# Side-chain swaps in a minibinder against a Snodgrassella S24 family peptidase

This site on an S24 family peptidase from Snodgrassella mixes nonpolar strand surfaces with charged side chains and exposed backbone. A binder must cover the nonpolar parts while supplying partners for any polar groups it shields from water.

Target sequence: MVEISEEWVRKNIGNDYKNTFIITATDDSMYPTFSNGDLLFVNVAIKCHRGDGVYLIATPKSLLVKRIQATICGDLKIISDNKNYAQETISPAKLKSIHIYGKIEAAFAFKTM

Starting binder, 73 residues: DESLREIVRKIIRKVIELYKKLKDDDDDDIVIYPFRDGNARVFIDKKNGTATISVWYDGTLYVFLLDLRDLLQ

Structure prediction before any mutation:
Amino acid sequence: MVEISEEWVRKNIGNDYKNTFIITATDDSMYPTFSNGDLLFVNVAIKCHRGDGVYLIATPKSLLVKRIQATICGDLKIISDNKNYAQETISPAKLKSIHIYGKIEAAFAFKTM
Amino acid sequence: DESLREIVRKIIRKVIELYKKLKDDDDDDIVIYPFRDGNARVFIDKKNGTATISVWYDGTLYVFLLDLRDLLQ
């Protein structure tokens, strides 16, 4: 069980947390931004790319947390912050195969060691 | 006046029901479900067999992590 104060939530998420869900990071692909096992606060009202940031993305086979950055040409870079992972650039045509479930607004480090 | 323990037990029971109902369904790998008018929320990861439960109670956000495979023995 993890206890998180209302003050921390207001400071990092804001007063409107109605659309905020919590997920657990399942790999180290976004290290050092967050680590495997960290709690991620997801704004599920954000269903499209609305600026550079970290997003919860569904593909037909998996659910991923990745950084999305727009290029000048209108393509999207899908970035793992961990440099041991490959990054990928997708065209607008391939964007249809990717579904954005929400935007990561905050991470909370959870250590049980 | 419902205690935090009673609230959490009800949510865990519902999570187990949802997981059992959906475990053979290949359409989605996750379930996102709000409870108690949005004061409790659950994220179920079917692929890994885990659930994250968050509950607002008495000005504190309580977060519970469940291994659903262990609970279903």

All structures and binding effects here are computed predictions, not experimental findings.

Initially, the binder's fourth strand pairs with the target's N-terminal strand, and its other strands lie against target residues including Phe21, Ile22 and Leu63. Each mutant is compared with the parent, meaning the best design so far.

## D29V+R41Q+W56Y

In this binder, D29V+R41Q+W56Y is predicted to reduce binding. The parent's Arg41 hydrogen-bonds to the target backbone at Tyr17, Lys18 and Thr20, Trp56 covers target Glu6, Val9 and Tyr17, and Asp29 has no steady contact. Shorter, neutral glutamine may serve that backbone poorly, but the mutant's pose is uncertain and no swap is isolated.

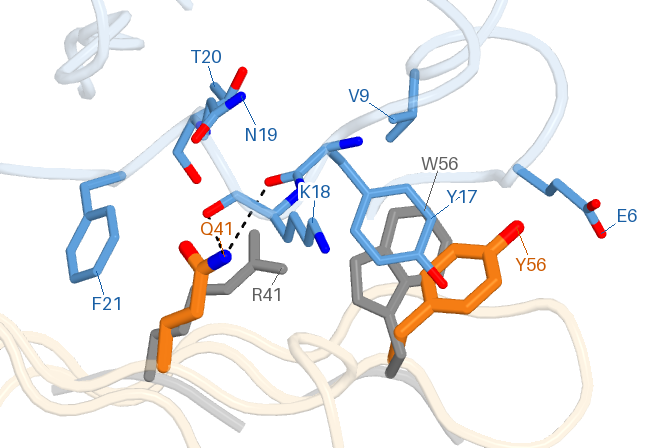
R41Q and W56Y near target Val9, Tyr17 and Thr20, with old side chains gray, new ones orange and target residues blue. Each close-up shows one of several predicted models, with close polar atoms joined by dashes; the description keeps to bonds found in a majority of the models.

## I32K+F43D+D45E+T60E

The I32K+F43D+D45E+T60E mutant's affinity is estimated to be lower than the parent's. No reliable pose emerges. Charges replace binder Ile32, which rests on target Phe21, and Phe43, which covers target Ile23 and Leu63. Binder Glu60 could also repel target Glu3, while position 45 only grazed the target.

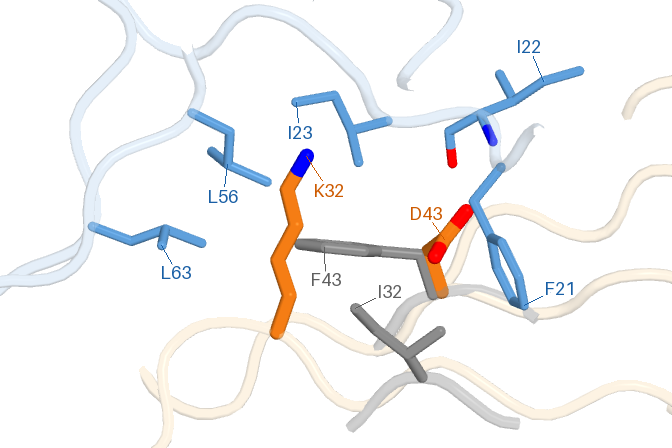
F43D and I32K laid onto the parent's pose, near target Phe21, Ile23 and Leu63.

## R41E+L61R+V63I

According to the prediction, R41E+L61R+V63I binds worse than the parent. Binder Leu61 and Val63 normally pair with target Ile4 and Val2 amid nonpolar side chains. Arginine there, or an acid facing backbone carbonyls at binder position 41, could be costly, though the complex is too uncertain to say.

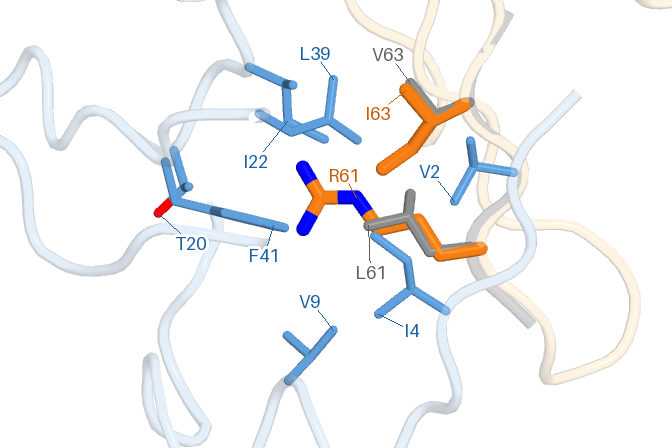
L61R and V63I laid onto the parent's pose, near target Val2, Ile4 and Phe41.

## R41K

R41K boosts predicted binding. On the binder's second strand, lysine keeps the hydrogen bonds to the backbone of target Tyr17, Lys18 and Thr20, but no longer packs against Lys18. Its compact ammonium group may fit these carbonyls better than guanidinium. Binder Asp28 also gains a hydrogen bond to target Tyr101, and binder Thr52 reaches target Ile23. This mutant becomes the parent.

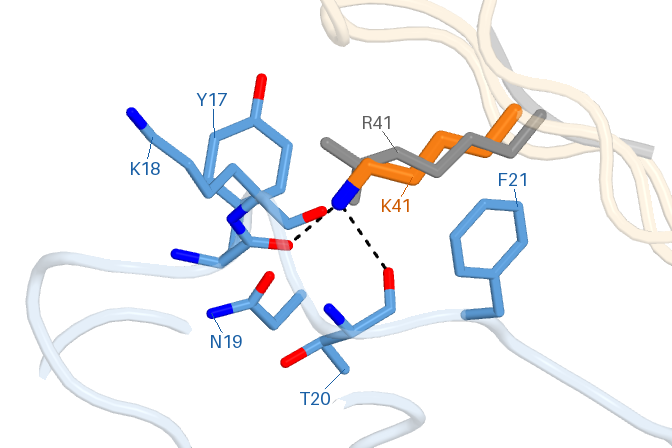
R41K beside target Tyr17, Lys18, Thr20 and Phe21.

## D29E+F43M+T52K+L65A

Estimated affinity for D29E+F43M+T52K+L65A falls far below the parent's. Binder Asp29 and Leu65 were marginal contacts, whereas Phe43 and Thr52 covered a nonpolar patch around target Ile23. Losing the ring and adding a charge may spoil that packing, but there is no dependable pose to check.

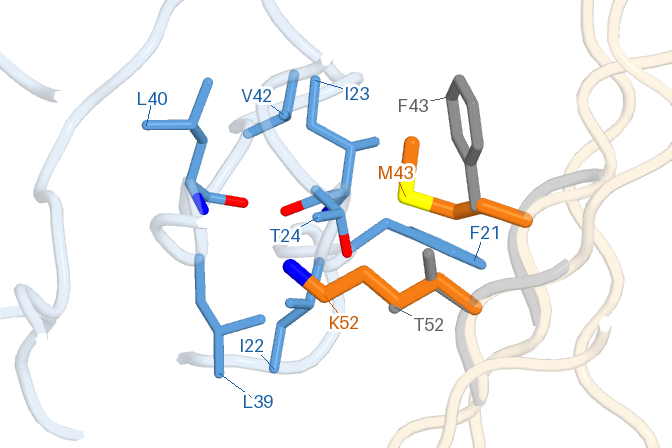
F43M and T52K laid onto the parent's pose, near target Phe21, Ile22 and Ile23.

## N39W

The prediction has N39W binding worse than the parent. Asn39, on the binder's second strand, has no steady target contact, and the mutant cannot be placed with confidence. The contacts do not explain this loss.

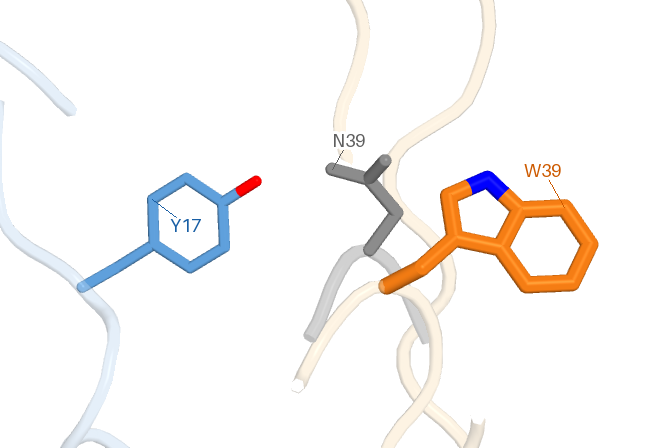
N39W with target Tyr17.

## S54D+T60I+L61W

S54D+T60I+L61W is expected to reduce binding sharply. In the parent, Ser54 grazes target Ile22, Thr60 lies against target Glu3, and Leu61 sits among target Ile4, Val9 and Phe41. A buried acid or an oversized ring could be responsible, although the mutant's placement is unresolved.

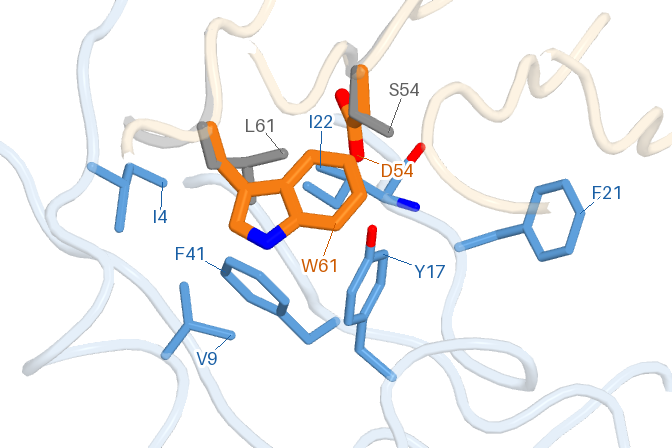
L61W and S54D laid onto the parent's pose, near target Ile4, Ile22 and Phe41.

## L61I

The L61I mutant's computed affinity is lower than the parent's. Isoleucine keeps the backbone pairing with target Ile4 but trades contact with target Phe41 for Glu6. Several packing contacts elsewhere also disappear. Leucine's shape, branching farther from the backbone, probably fills this recess better.

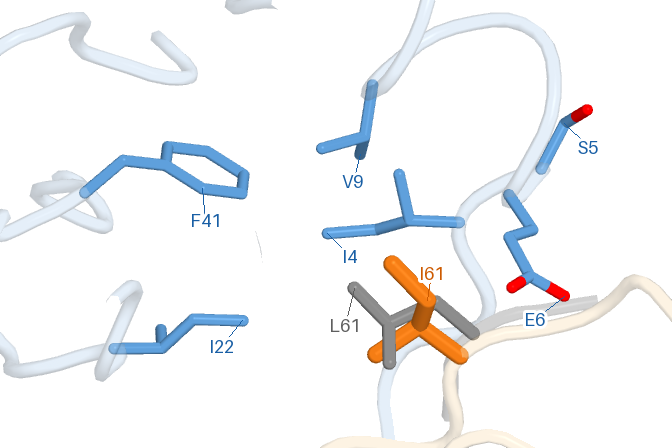
L61I among target Ile4, Glu6, Val9 and Phe41.

## I32V+T52Y+W56F

According to the prediction, I32V+T52Y+W56F binds less well than the parent. Binder Val32 keeps target Phe21 but loses Val44. Phe56 retains tryptophan's packing but cannot make its hydrogen bond to target Tyr17, and binder Lys41 loses its bond to target Lys18. These losses may together outweigh binder Tyr52's new hydrogen bond to target Thr24.

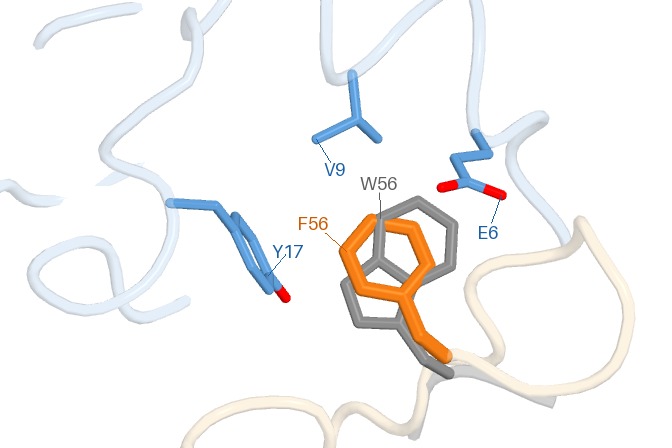
W56F beside target Glu6, Val9 and Tyr17.

## D29G

In this binder, D29G weakens predicted binding. Asp29, on the first strand, only brushed the target, yet glycine shifts the pose. Binder Asp28 and Ile30 lose target Tyr101, and binder Ile32 loses target Phe21, while Ser54 and Trp56 find new backbone partners on the target. Glycine's flexibility may loosen the strand.

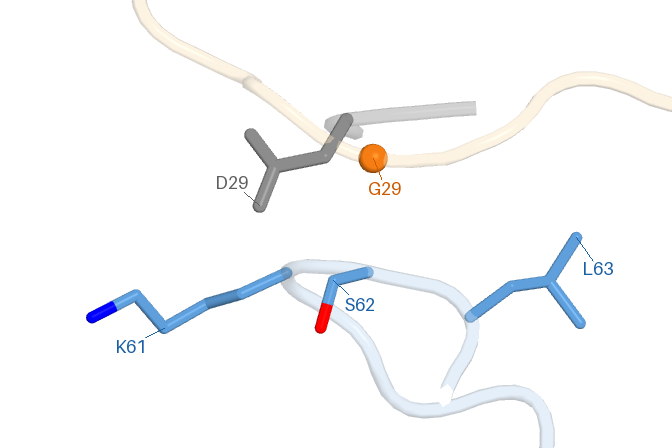
D29G, with the old binder laid onto the new pose, near target Lys61, Ser62 and Leu63.

## W56F+G59N+L61F+F64L

The affinity of W56F+G59N+L61F+F64L is estimated to be much lower than the parent's. The swaps remove binder Trp56's hydrogen bond to target Tyr17, replace a loop glycine, enlarge Leu61 and take away the ring on target Met1. Crowding near target Ile4 is plausible, but no trustworthy pose identifies the cause.

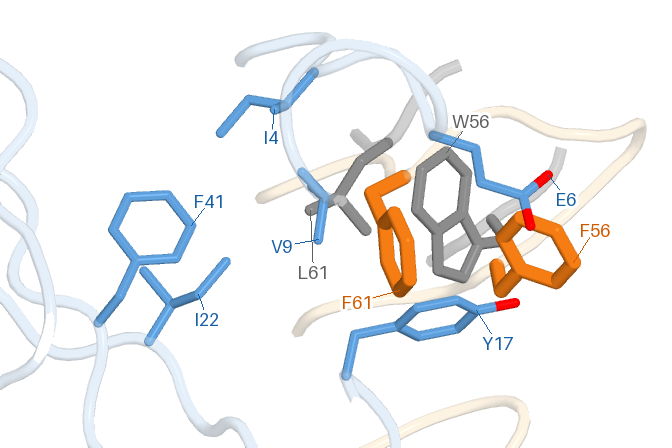
L61F and W56F near target Ile4, Val9, Tyr17 and Phe41.

## I32K+N48R+T52V+F64Y

By prediction, I32K+N48R+T52V+F64Y binds better than the parent. In a binder loop, Arg48 packs against and hydrogen-bonds to target Thr26, where asparagine had no steady contact. Val52 offers a wholly nonpolar side chain to target Ile22 and Ile23, Tyr64 stays on target Met1, and Lys32 leaves target Phe21 and Val44 for Leu63. Binder contacts with target Tyr101 are lost. No swap can be credited alone, and all four carry forward.

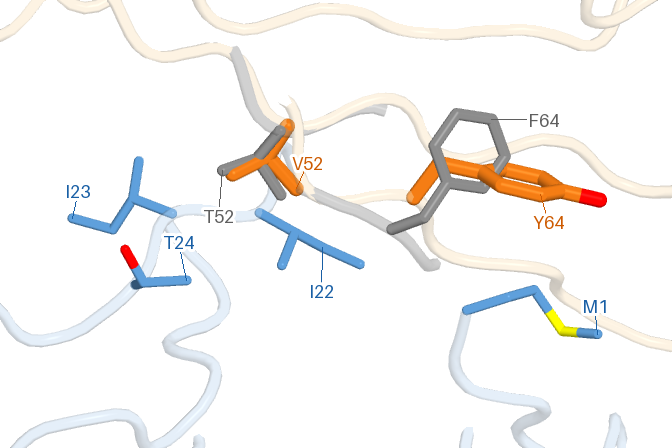
T52V and F64Y with target Met1, Ile22, Ile23 and Thr24.

## D28P+V42A+W56P

D28P+V42A+W56P boosts predicted binding greatly. Binder Pro28 lies against target Leu63 and Tyr101, where aspartate had no steady contact, and binder Lys32 now hydrogen-bonds to the backbone of target Lys18. Ala42, like valine, only skims target Phe21. Pro56 gives up tryptophan's packing, so that ring is dispensable in this combination. New packing and a stiffer backbone may both contribute. This mutant becomes the parent.

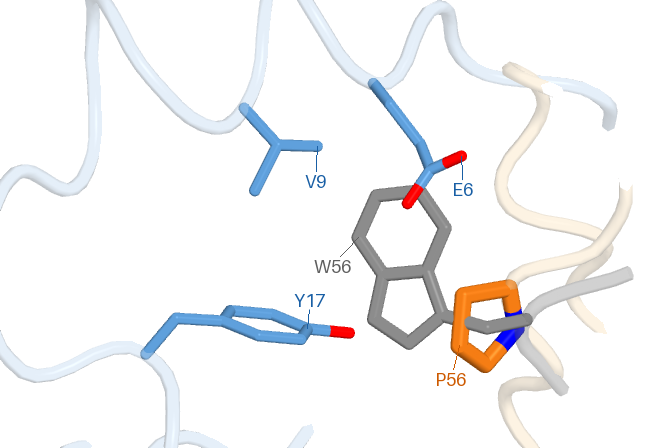
W56P near target Glu6, Val9 and Tyr17.

## R36D

The R36D mutant's affinity is estimated to be close to the parent's. Neither side chain in this binder loop contacts the target steadily, which probably explains why charge reversal is tolerated. The parent is retained.

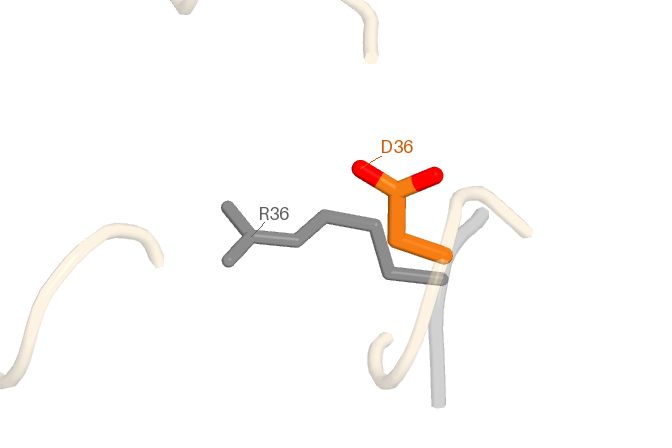
R36D, with no target residue close enough to be drawn.

## D27H

According to the prediction, D27H binds about as well as the parent. Histidine, like aspartate, rests on target Tyr101, suggesting that this loop contact does not need an acid. Binder Lys41 adds packing against target Lys18 without evident benefit, and the parent stays.

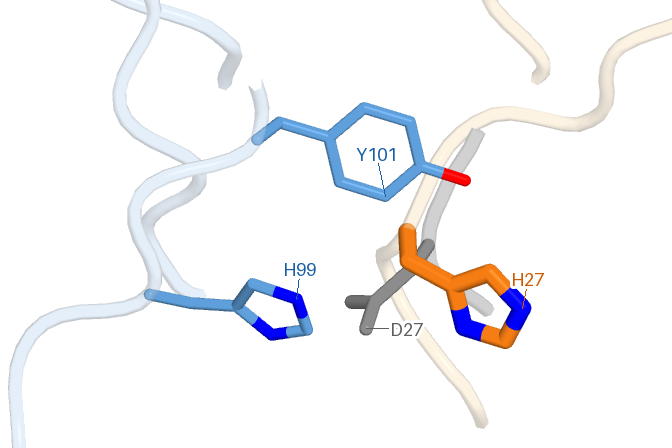
D27H beside target His99 and Tyr101.

## V63E

In this binder, V63E is predicted to reduce binding severely. Binder Val63 pairs with the backbone of target Val2 and nestles among target Val2, Ile22 and Leu39. The mutant has no reliable pose, but burying a carboxylate in these nonpolar surroundings is the likely penalty.

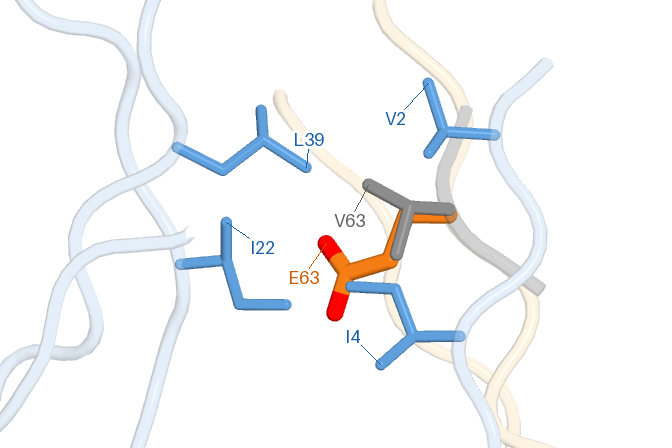
V63E laid onto the parent's pose, among target Val2, Ile4, Ile22 and Leu39.

## The final design

The best design carries D28P+I32K+R41K+V42A+N48R+T52V+W56P+F64Y. Its interface is modelled with confidence, and its predicted binding is far better than the starting binder's.

Final sequence: DESLREIVRKIIRKVIELYKKLKDDDDPDIVKYPFRDGNAKAFIDKKRGTAVISVPYDGTLYVYLLDLRDLLQ

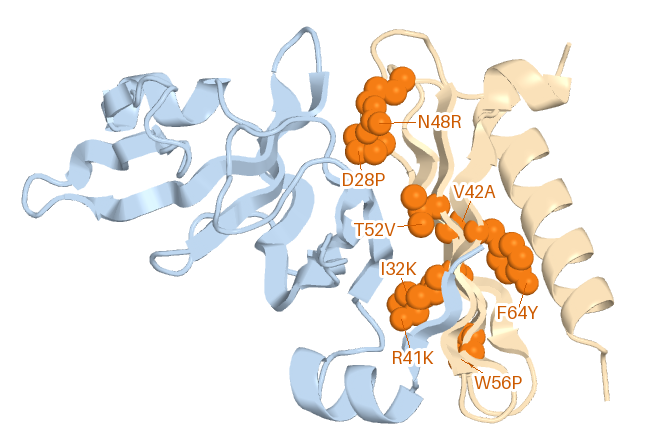
The final complex, with the target pale blue, the binder pale orange and side chains that differ from the start as orange spheres.

## What this target wants from a binder

The predictions favor a strand that pairs with target Val2 and Ile4, with valine at binder position 63 and leucine at 61 filling the adjoining nonpolar surface. They also favor lysine over arginine at binder position 41, where it donates hydrogen bonds to the backbone of target Tyr17, Lys18 and Thr20.

Binder Phe43 and Val52 cover the nonpolar patch around target Ile23, Pro28 meets target Leu63 and Tyr101, and Lys32 and Arg48 reach target Lys18 and Thr26. These choices are less certain, since those positions only change in combination. Binder positions 27 and 36 tolerate the swaps tried.

The predictions argue against an acid at binder position 63, isoleucine at 61, glycine at 29 and tryptophan at 39. Charged or aromatic residues at 61 and replacements for Phe43 also merit caution, although that evidence comes only from combined swaps.